The target is a BON domain-containing protein from Planctomycetia.

Target sequence: MKSTSSHQLTTLSRKASMKADSRNEITRAAREVLSASSVRELRFLRVDGNTSHLELTGRVGSYYHKQLAQETIRQVARGMQMVNRVQVTA

Starting nanobody, numbered sequentially along the chain: QVQLVESGGGLVQAGDSLRLSCAASGRTFDVVLMGWFRQAPGKERERVASILTITGSTDYADSVKGRFTISRDNAKRTLYLQMNTLKPEDTAVYYCAALDFYAEYYWGQGTQVTVSS

The predicted pose of the binder on its target:
């Protein structure tokens, strides 16, 4: 009885570890894609990931660049929700 | 949706080199990252090296930096791991992995690498 529950908890812990790893790698990919962008304003934006979404922060000079940052990250993060908190400081 | 087949493992002496190959097929266009993981008996699977498909950027575990090199041949849809200056501590089953745009990992069946002193 208890050993079965312990077995299930160990399996769930491993599955949770691999999900966390995949989110970390997607977050890293998002950071890399922004830092490699030919658009200067995107290169200094920050991406943070958690269990539910990617959060994009920083400052840009236009709403166009705010949306472009989101679309750029979407190239590598199609299955994750995104919260775009980039500030526009024209 | 992505199938991965590793090859190139074997038994070698400490200080030797080995080159692992991973043939990829299926929906390889949706892959964000490819990499090599390894698992020694009684230990958790650990990342060894990875490469991002969009930028070509690589990342290595500290224990293999300077000794191992990951590379990819897009035309052949093949991922490589060149392992130089092998140590007994590198003994493990090595797995090829692909991470898709939906944060799902796909795994090969693994290839055994054994390094004797």
């Amino acid at each position: 009885m208890k050993s079965t529950s312990s077995h299930q908890l160990t399996t769930l812990s491993r599955k949770a570890s691999m999900k966390a790893d995949s989110r970390n790698e997607i977050t890293r990919a998002a950071r890399e894609v922004l830092s490699a962008s030919s658009v200067r304003e995107l290169r200094f934006l920050r991406v943070d990931g958690n269990t539910s979404h990617l959060e994009l922060t920083g400052r840009v000079g236009s709403y166009y660049h705010k949306q472009l940052a989101q679309e750029t990250i979407r190239q590598v993060a199609r299955g994750m929700q995104m919260v775009n908190r980039v500030q526009v400081t024209a | 949706q992505v199938q991965l087949v590793e090859s190139g493992g074997g038994l070698v002496q400490a200080g030797d080199s080995l080159r692992l190959s991973c043939a990829a097929s299926g929906r390889t266009f949706d892959v964000v990252l490819m990499g090599w993981f390894r698992q020694a008996p009684g230990k958790e699977r650990e990342r060894v090296a990875s490469i991002l498909t969009i930028t070509g950027s690589t990342d290595y575990a500290d224990s293999v930096k300077g000794r191992f090199t990951i590379s990819r041949d897009n035309a052949k849809r093949t991922l490589y791991l060149q392992m130089n200056t092998l140590k007994p501590e590198d003994t493990a089953v090595y797995y090829c992995a692909a991470l898709d745009f939906y944060a799902e990992y796909y795994w090969g069946q693994g290839t055994q690498v054994t390094v004797s002193s």

All structures and effects on binding described here are computed, not measured.

The first variant is Y102D+Y105W, both in CDR3. Binder Y102 rests against target R78, while Y105 covers target M18, D21 and S22 and hydrogen-bonds to D21. Computed binding goes down, and the starting design remains the current lead. D102 only grazes target R78 and G79, forming no salt bridge despite its charge. W105 keeps M18 and hydrogen-bonds to S22 but leaves D21, so lost contacts at either site may be responsible.

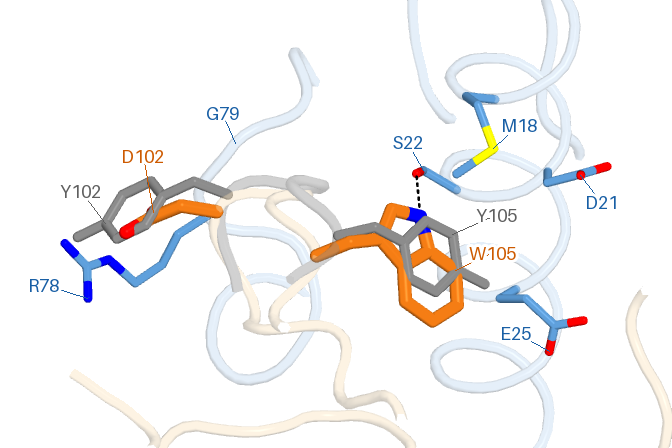
Y102D+Y105W, with old side chains gray, new ones orange, and target M18, D21, S22 and R78 blue. Here and below, any dashes link polar atoms that lie close in one sampled model; a bond that most other predictions lack is treated as absent in the text.

V32F enlarges a CDR1 residue that sits against target I26 and V76. The variant is predicted to bind more weakly. It has no reliable placement on the target, which suggests that a rigid aromatic ring fits this hydrophobic patch poorly.

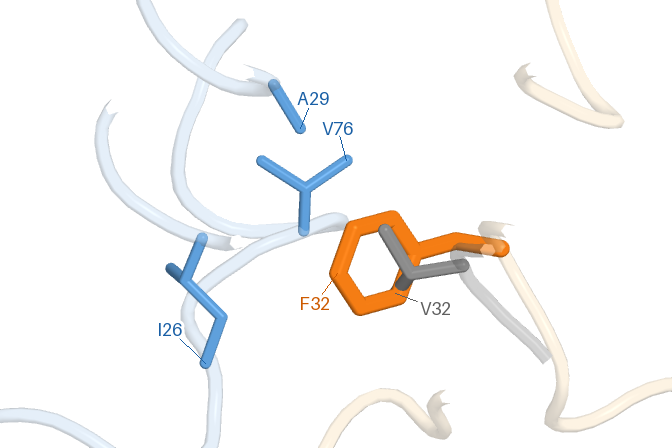
V32F beside target I26, A29 and V76.

In F101Y+A103G, the original F101 contacts target V76 and R78 and forms backbone hydrogen bonds with R78 and G79, while the A103 backbone bonds to target S22. Computed binding is about unchanged, and neither replacement is kept. G103 preserves the S22 bond, which needs no side chain. Y101 loses V76 and the backbone bond to R78, apparently at little net cost.

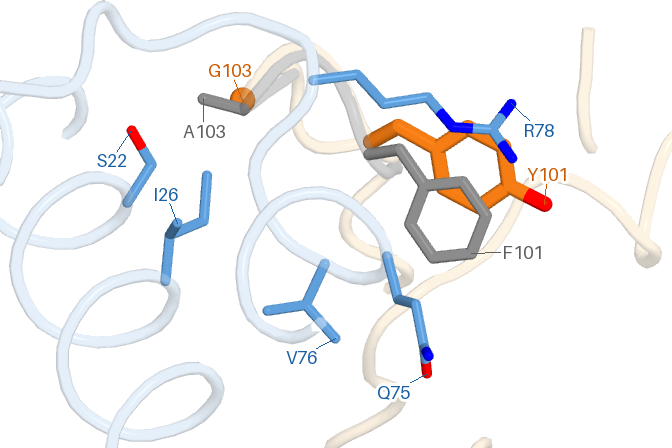
F101Y+A103G near target S22, V76 and R78.

V32I+F101Y alters two residues that share target V76, with V32 also touching target I26 and F101 the R78–G79 loop. The variant comes out level in the prediction, so the current lead stands. Both new residues reproduce the old contacts, consistent with an extra carbon and a hydroxyl being tolerated without adding anything.

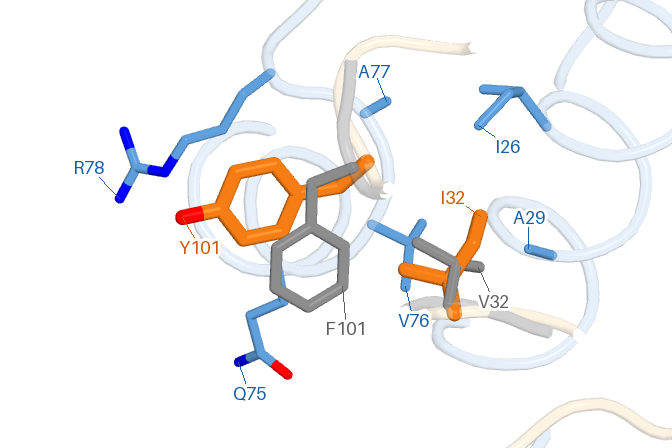
V32I+F101Y with target I26, V76 and R78.

L33S+L99I replaces two leucines that lie against target E25, with L99 also reaching target S22 and I26. This variant is predicted to bind more tightly and becomes the current lead. S33 hydrogen-bonds to E25, as binder S50 now does too, while I99 keeps S22 and E25 but loses I26. A carboxylate within an interface generally prefers hydroxyl partners to hydrocarbon, which may explain the gain, although the pair does not isolate L33S.

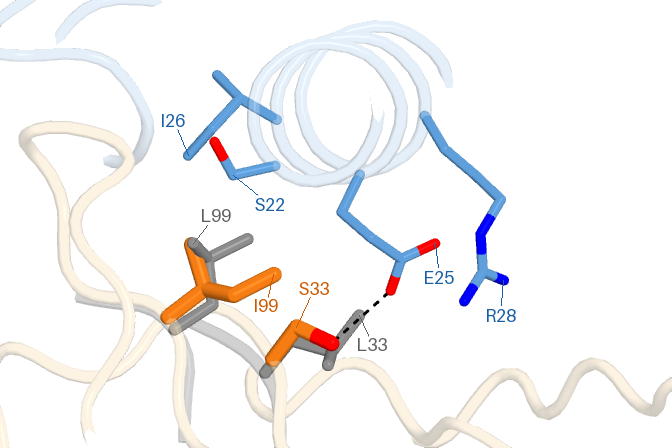
L33S+L99I around target S22, E25, I26 and R28.

The next variant is V32T+S57N+I99T. In the current lead, V32 touches target I26 and V76, S57 in CDR2 hydrogen-bonds to target R28 and E32, and I99 meets target S22 and E25. Computed binding goes down sharply, and no dependable complex emerges. The threonines put hydroxyls at two previously nonpolar contacts, a plausible cost that cannot be separated from that of S57N.

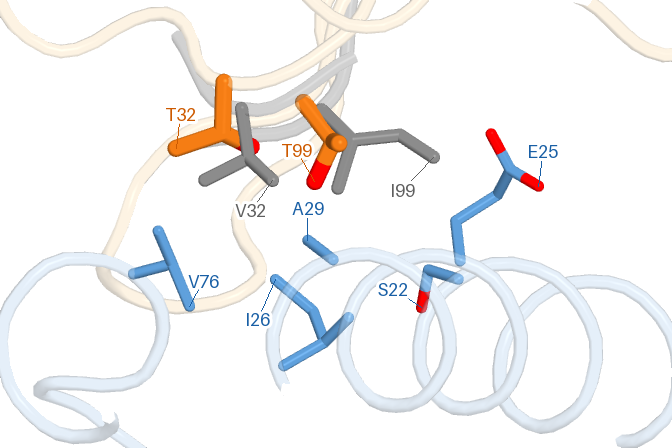
V32T+I99T overlaid on the earlier design's pose, with target S22, E25, I26 and V76.

S50W+Y102R+Y105N spans CDR2 and CDR3. S50 hydrogen-bonds to target E25 and R28, Y102 lies along target R78 and G79, and Y105 engages target M18, D21 and S22. The result is a far poorer predicted binder whose position is uncertain. Possible causes include crowding by W50, repulsion between R102 and target R78, and loss of the ring over M18.

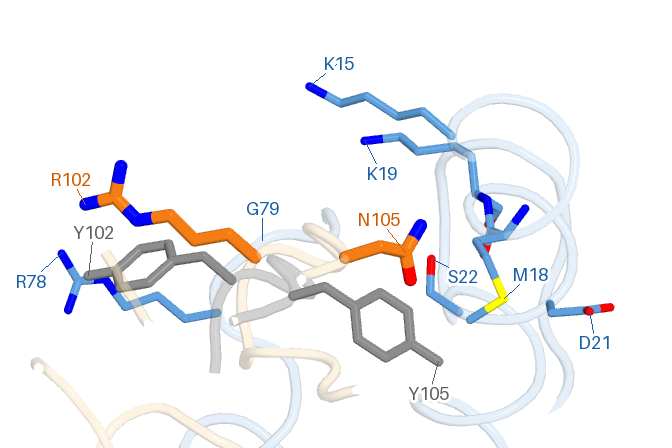
Y102R+Y105N near target M18, D21, S22 and R78.

S33R+Y102E places charged residues where S33 bonds to target E25 and Y102 contacts target R78 and G79. It comes out far behind in the prediction, with no well-defined binding mode. Although both charges complement their target neighbors, arginine may be too long for the serine's site, and glutamate cannot supply a flat ring.

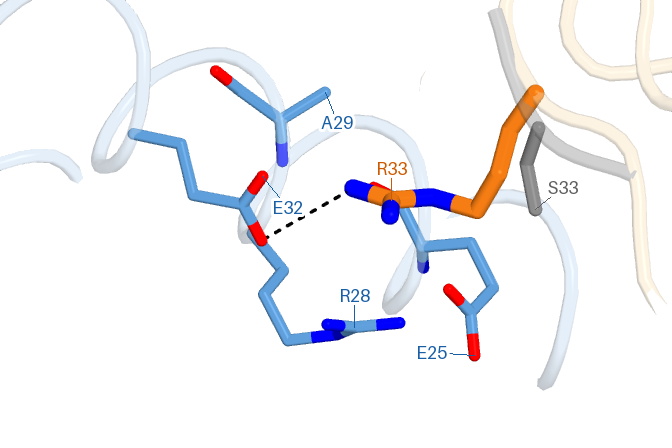
S33R with target E25, R28, A29 and E32.

L52F+Y102D changes the CDR2 leucine lying across target R28, A29 and E32, along with the tyrosine on the target's R78–G79 loop. The variant is predicted to bind much more weakly and cannot be placed with confidence. Phenylalanine may be too bulky against the helix, and aspartate again removes the ring at binder position 102.

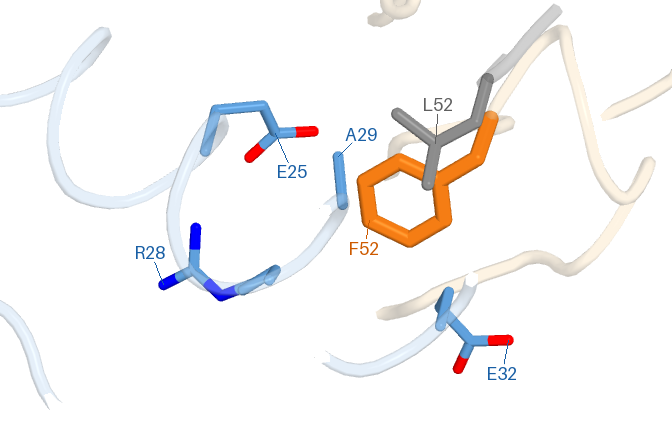
L52F beside target E25, R28, A29 and E32.

S50N+T55I involves two CDR2 hydroxyl residues: S50 bonds to target E25 and R28, and T55 to target E32. Computed binding goes down. I55 holds E32 through a backbone hydrogen bond and adds contact with target A36, but N50 bonds only to E25. Framework R47 of the binder also loses its salt bridges to target D21 and E25, which probably outweighs the added packing.

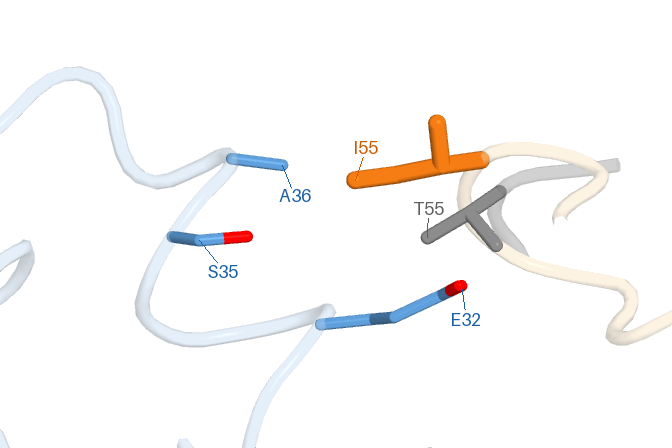
T55I with target E32, S35 and A36.

In F29S+S57A+F101L, the original F29 in CDR1 makes no consistent target contact, S57 bonds to target R28 and E32, and F101 engages target V76, R78 and G79. The variant comes out ahead in the prediction, and all three replacements are carried forward. L101 keeps the packing and backbone bonds of F101, so a ring appears unnecessary there. A57 rests on E32, and binder I99 gains target I26. Hydrogen bonds from binder positions 55 and 57 disappear, so the contacts do not clearly explain the gain.

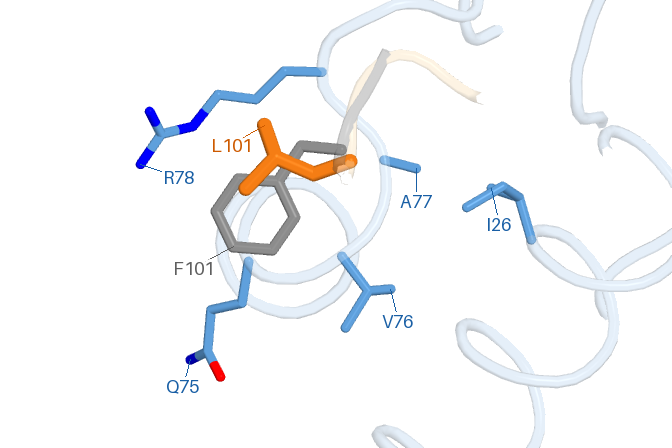
F101L among target I26, Q75, V76, A77 and R78.

S50G+I54V+Y102Q acts on the serine bonded to target E25 and R28, the CDR2 isoleucine on target V76, and the tyrosine on target R78 and G79. It is a much poorer predicted binder than the current lead. G50 makes no lasting contact, V54 shifts to target V33, and Q102 retains only G79. Binder R47 loses its bridge to target D21 and lies near the like-charged target R28. A new salt bridge from binder D59 to R28 seems insufficient to offset these changes.

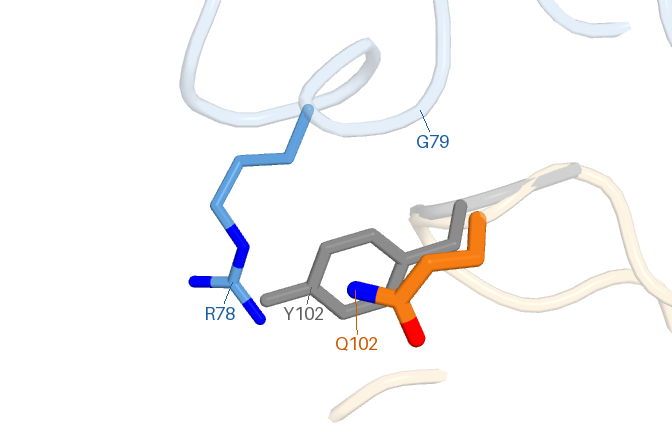
Y102Q next to target R78 and G79.

V32T+L52F+D59L covers CDR1 and CDR2. V32 contacts target I26 and V76, L52 lies along the target helix from E25 to E32, and D59 just brushes target R28. Computed binding goes down steeply, leaving no trustworthy geometry. V32T and L52F each appeared in an earlier large loss, so polarity at 32 or bulk at 52 may contribute, though neither is isolated.

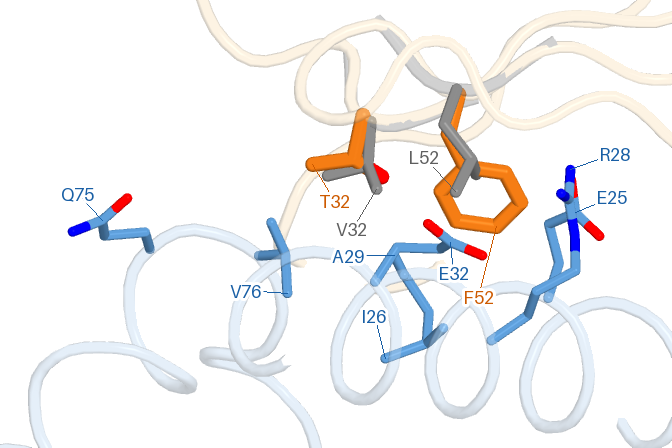
V32T+L52F overlaid on the earlier design's pose, with target I26, R28, A29, E32 and V76.

S50N+I99F+Y105L changes three residues facing one target helix: S50 at E25 and R28, I99 at S22, E25 and I26, and Y105 at M18, D21 and S22. The prediction puts this variant far behind, with its orientation unresolved. F99 may crowd the helix, L105 cannot offer a hydroxyl to D21, and N50 may disturb the polar contacts around E25.

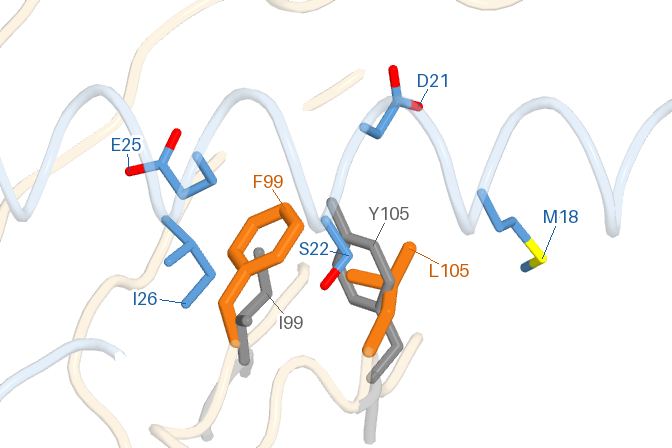
I99F+Y105L along target M18, D21, S22, E25 and I26.

S50P+Y105F exchanges two hydroxyl-bearing residues, S50 bonded to target E25 and R28 and Y105 bonded to target D21. The variant is predicted to bind far more weakly, and its interface cannot be modelled reliably. Neither new side chain can make those bonds, and proline may also distort the strand at the start of CDR2.

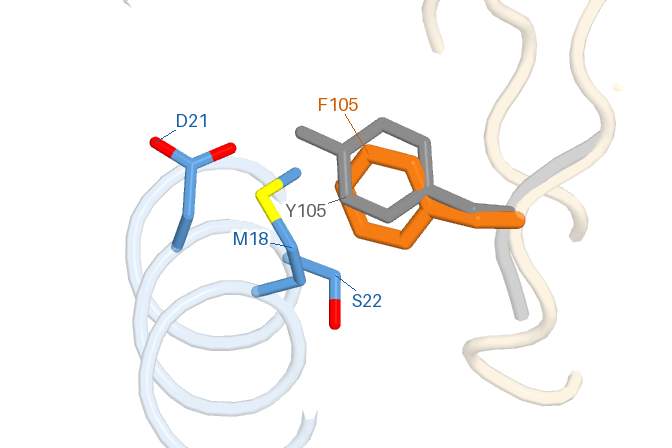
Y105F overlaid on the earlier design's pose, with target M18, D21 and S22.

In V32L+Y102S+A103G, the outgoing V32 touches target I26 and V76, Y102 contacts target R78 and G79, and A103 makes a backbone bond to target S22. Computed binding goes down. L32 adds target A29 and G103 keeps its bond, but S102 scarcely reaches G79, and binder I99 loses S22 and I26. These losses seem to outweigh new contacts elsewhere.

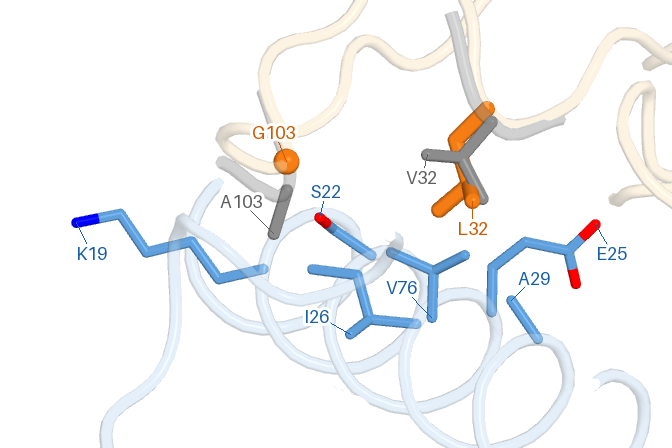
V32L+A103G near target S22, I26, A29 and V76.

S33T+Y102H+A103V alters the binder's partners for target E25, the R78–G79 loop and S22, respectively. It is a far poorer predicted binder, with no convincing docked arrangement. The β-branched threonine and valine may crowd sites suited to small residues, or histidine may substitute poorly for tyrosine.

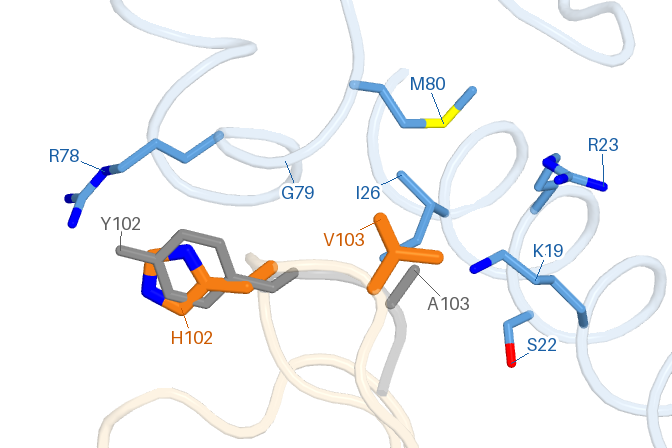
Y102H+A103V with target S22, I26, R78 and G79.

I99L restores the starting residue at a CDR3 position where isoleucine contacts target S22, E25 and I26. Computed binding goes up, and the replacement is kept. L99 touches the same residues, while binder F37 gains target D21 and binder V32 loses I26. These shifts do not clearly explain the result, but leucine, which branches farther from the backbone, may fit the helix better. The outcome also suggests that L33S drove the earlier gain from L33S+L99I.

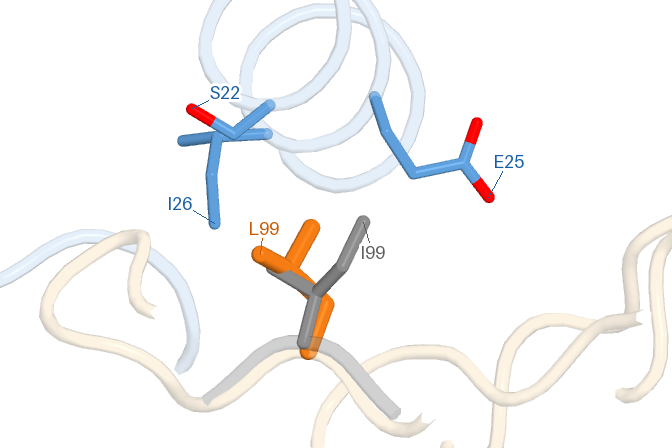
I99L against target S22, E25 and I26.

This variant is the best overall. It differs from the start by F29S+L33S+S57A+F101L, has a confidently modelled interface, and is predicted to bind far more tightly.

Final sequence: QVQLVESGGGLVQAGDSLRLSCAASGRTSDVVSMGWFRQAPGKERERVASILTITGATDYADSVKGRFTISRDNAKRTLYLQMNTLKPEDTAVYYCAALDLYAEYYWGQGTQVTVSS

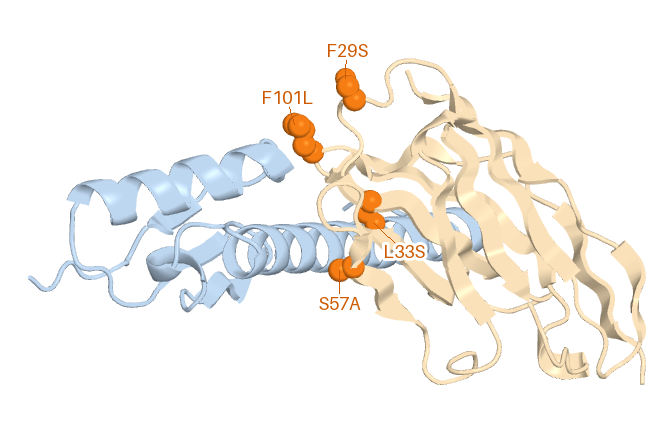
The final complex, with the target pale blue, the binder pale orange, and side chains that differ from the start as orange spheres.

The predictions favor a binder that meets the target's acidic D21 and E25 with well-placed polar groups. Small hydroxyl side chains at binder positions 33 and 50 bond to E25, R47 bridges both acids, and Y105 bonds to D21 while covering target M18 alongside framework F37 and W107. Around this center, they favor moderately sized aliphatic residues: L99 on target S22, E25 and I26, L52 on target R28, A29 and E32, and V32, I54 and L101 on target V76. The target's R78–G79 loop is held by the backbone of binder residue 101 and by Y102.

The predictions disfavor phenylalanine at binder position 32 and prefer leucine to isoleucine at 99. Every variant that replaces S50, Y102 or Y105, enlarges S33, or puts phenylalanine at 52 or 99 also falls behind, although these replacements occur only in combinations. Adding a charge opposite to that of a target neighbor brings no predicted gain in the variants tried, which suggests that size and hydrogen-bond geometry must fit as well.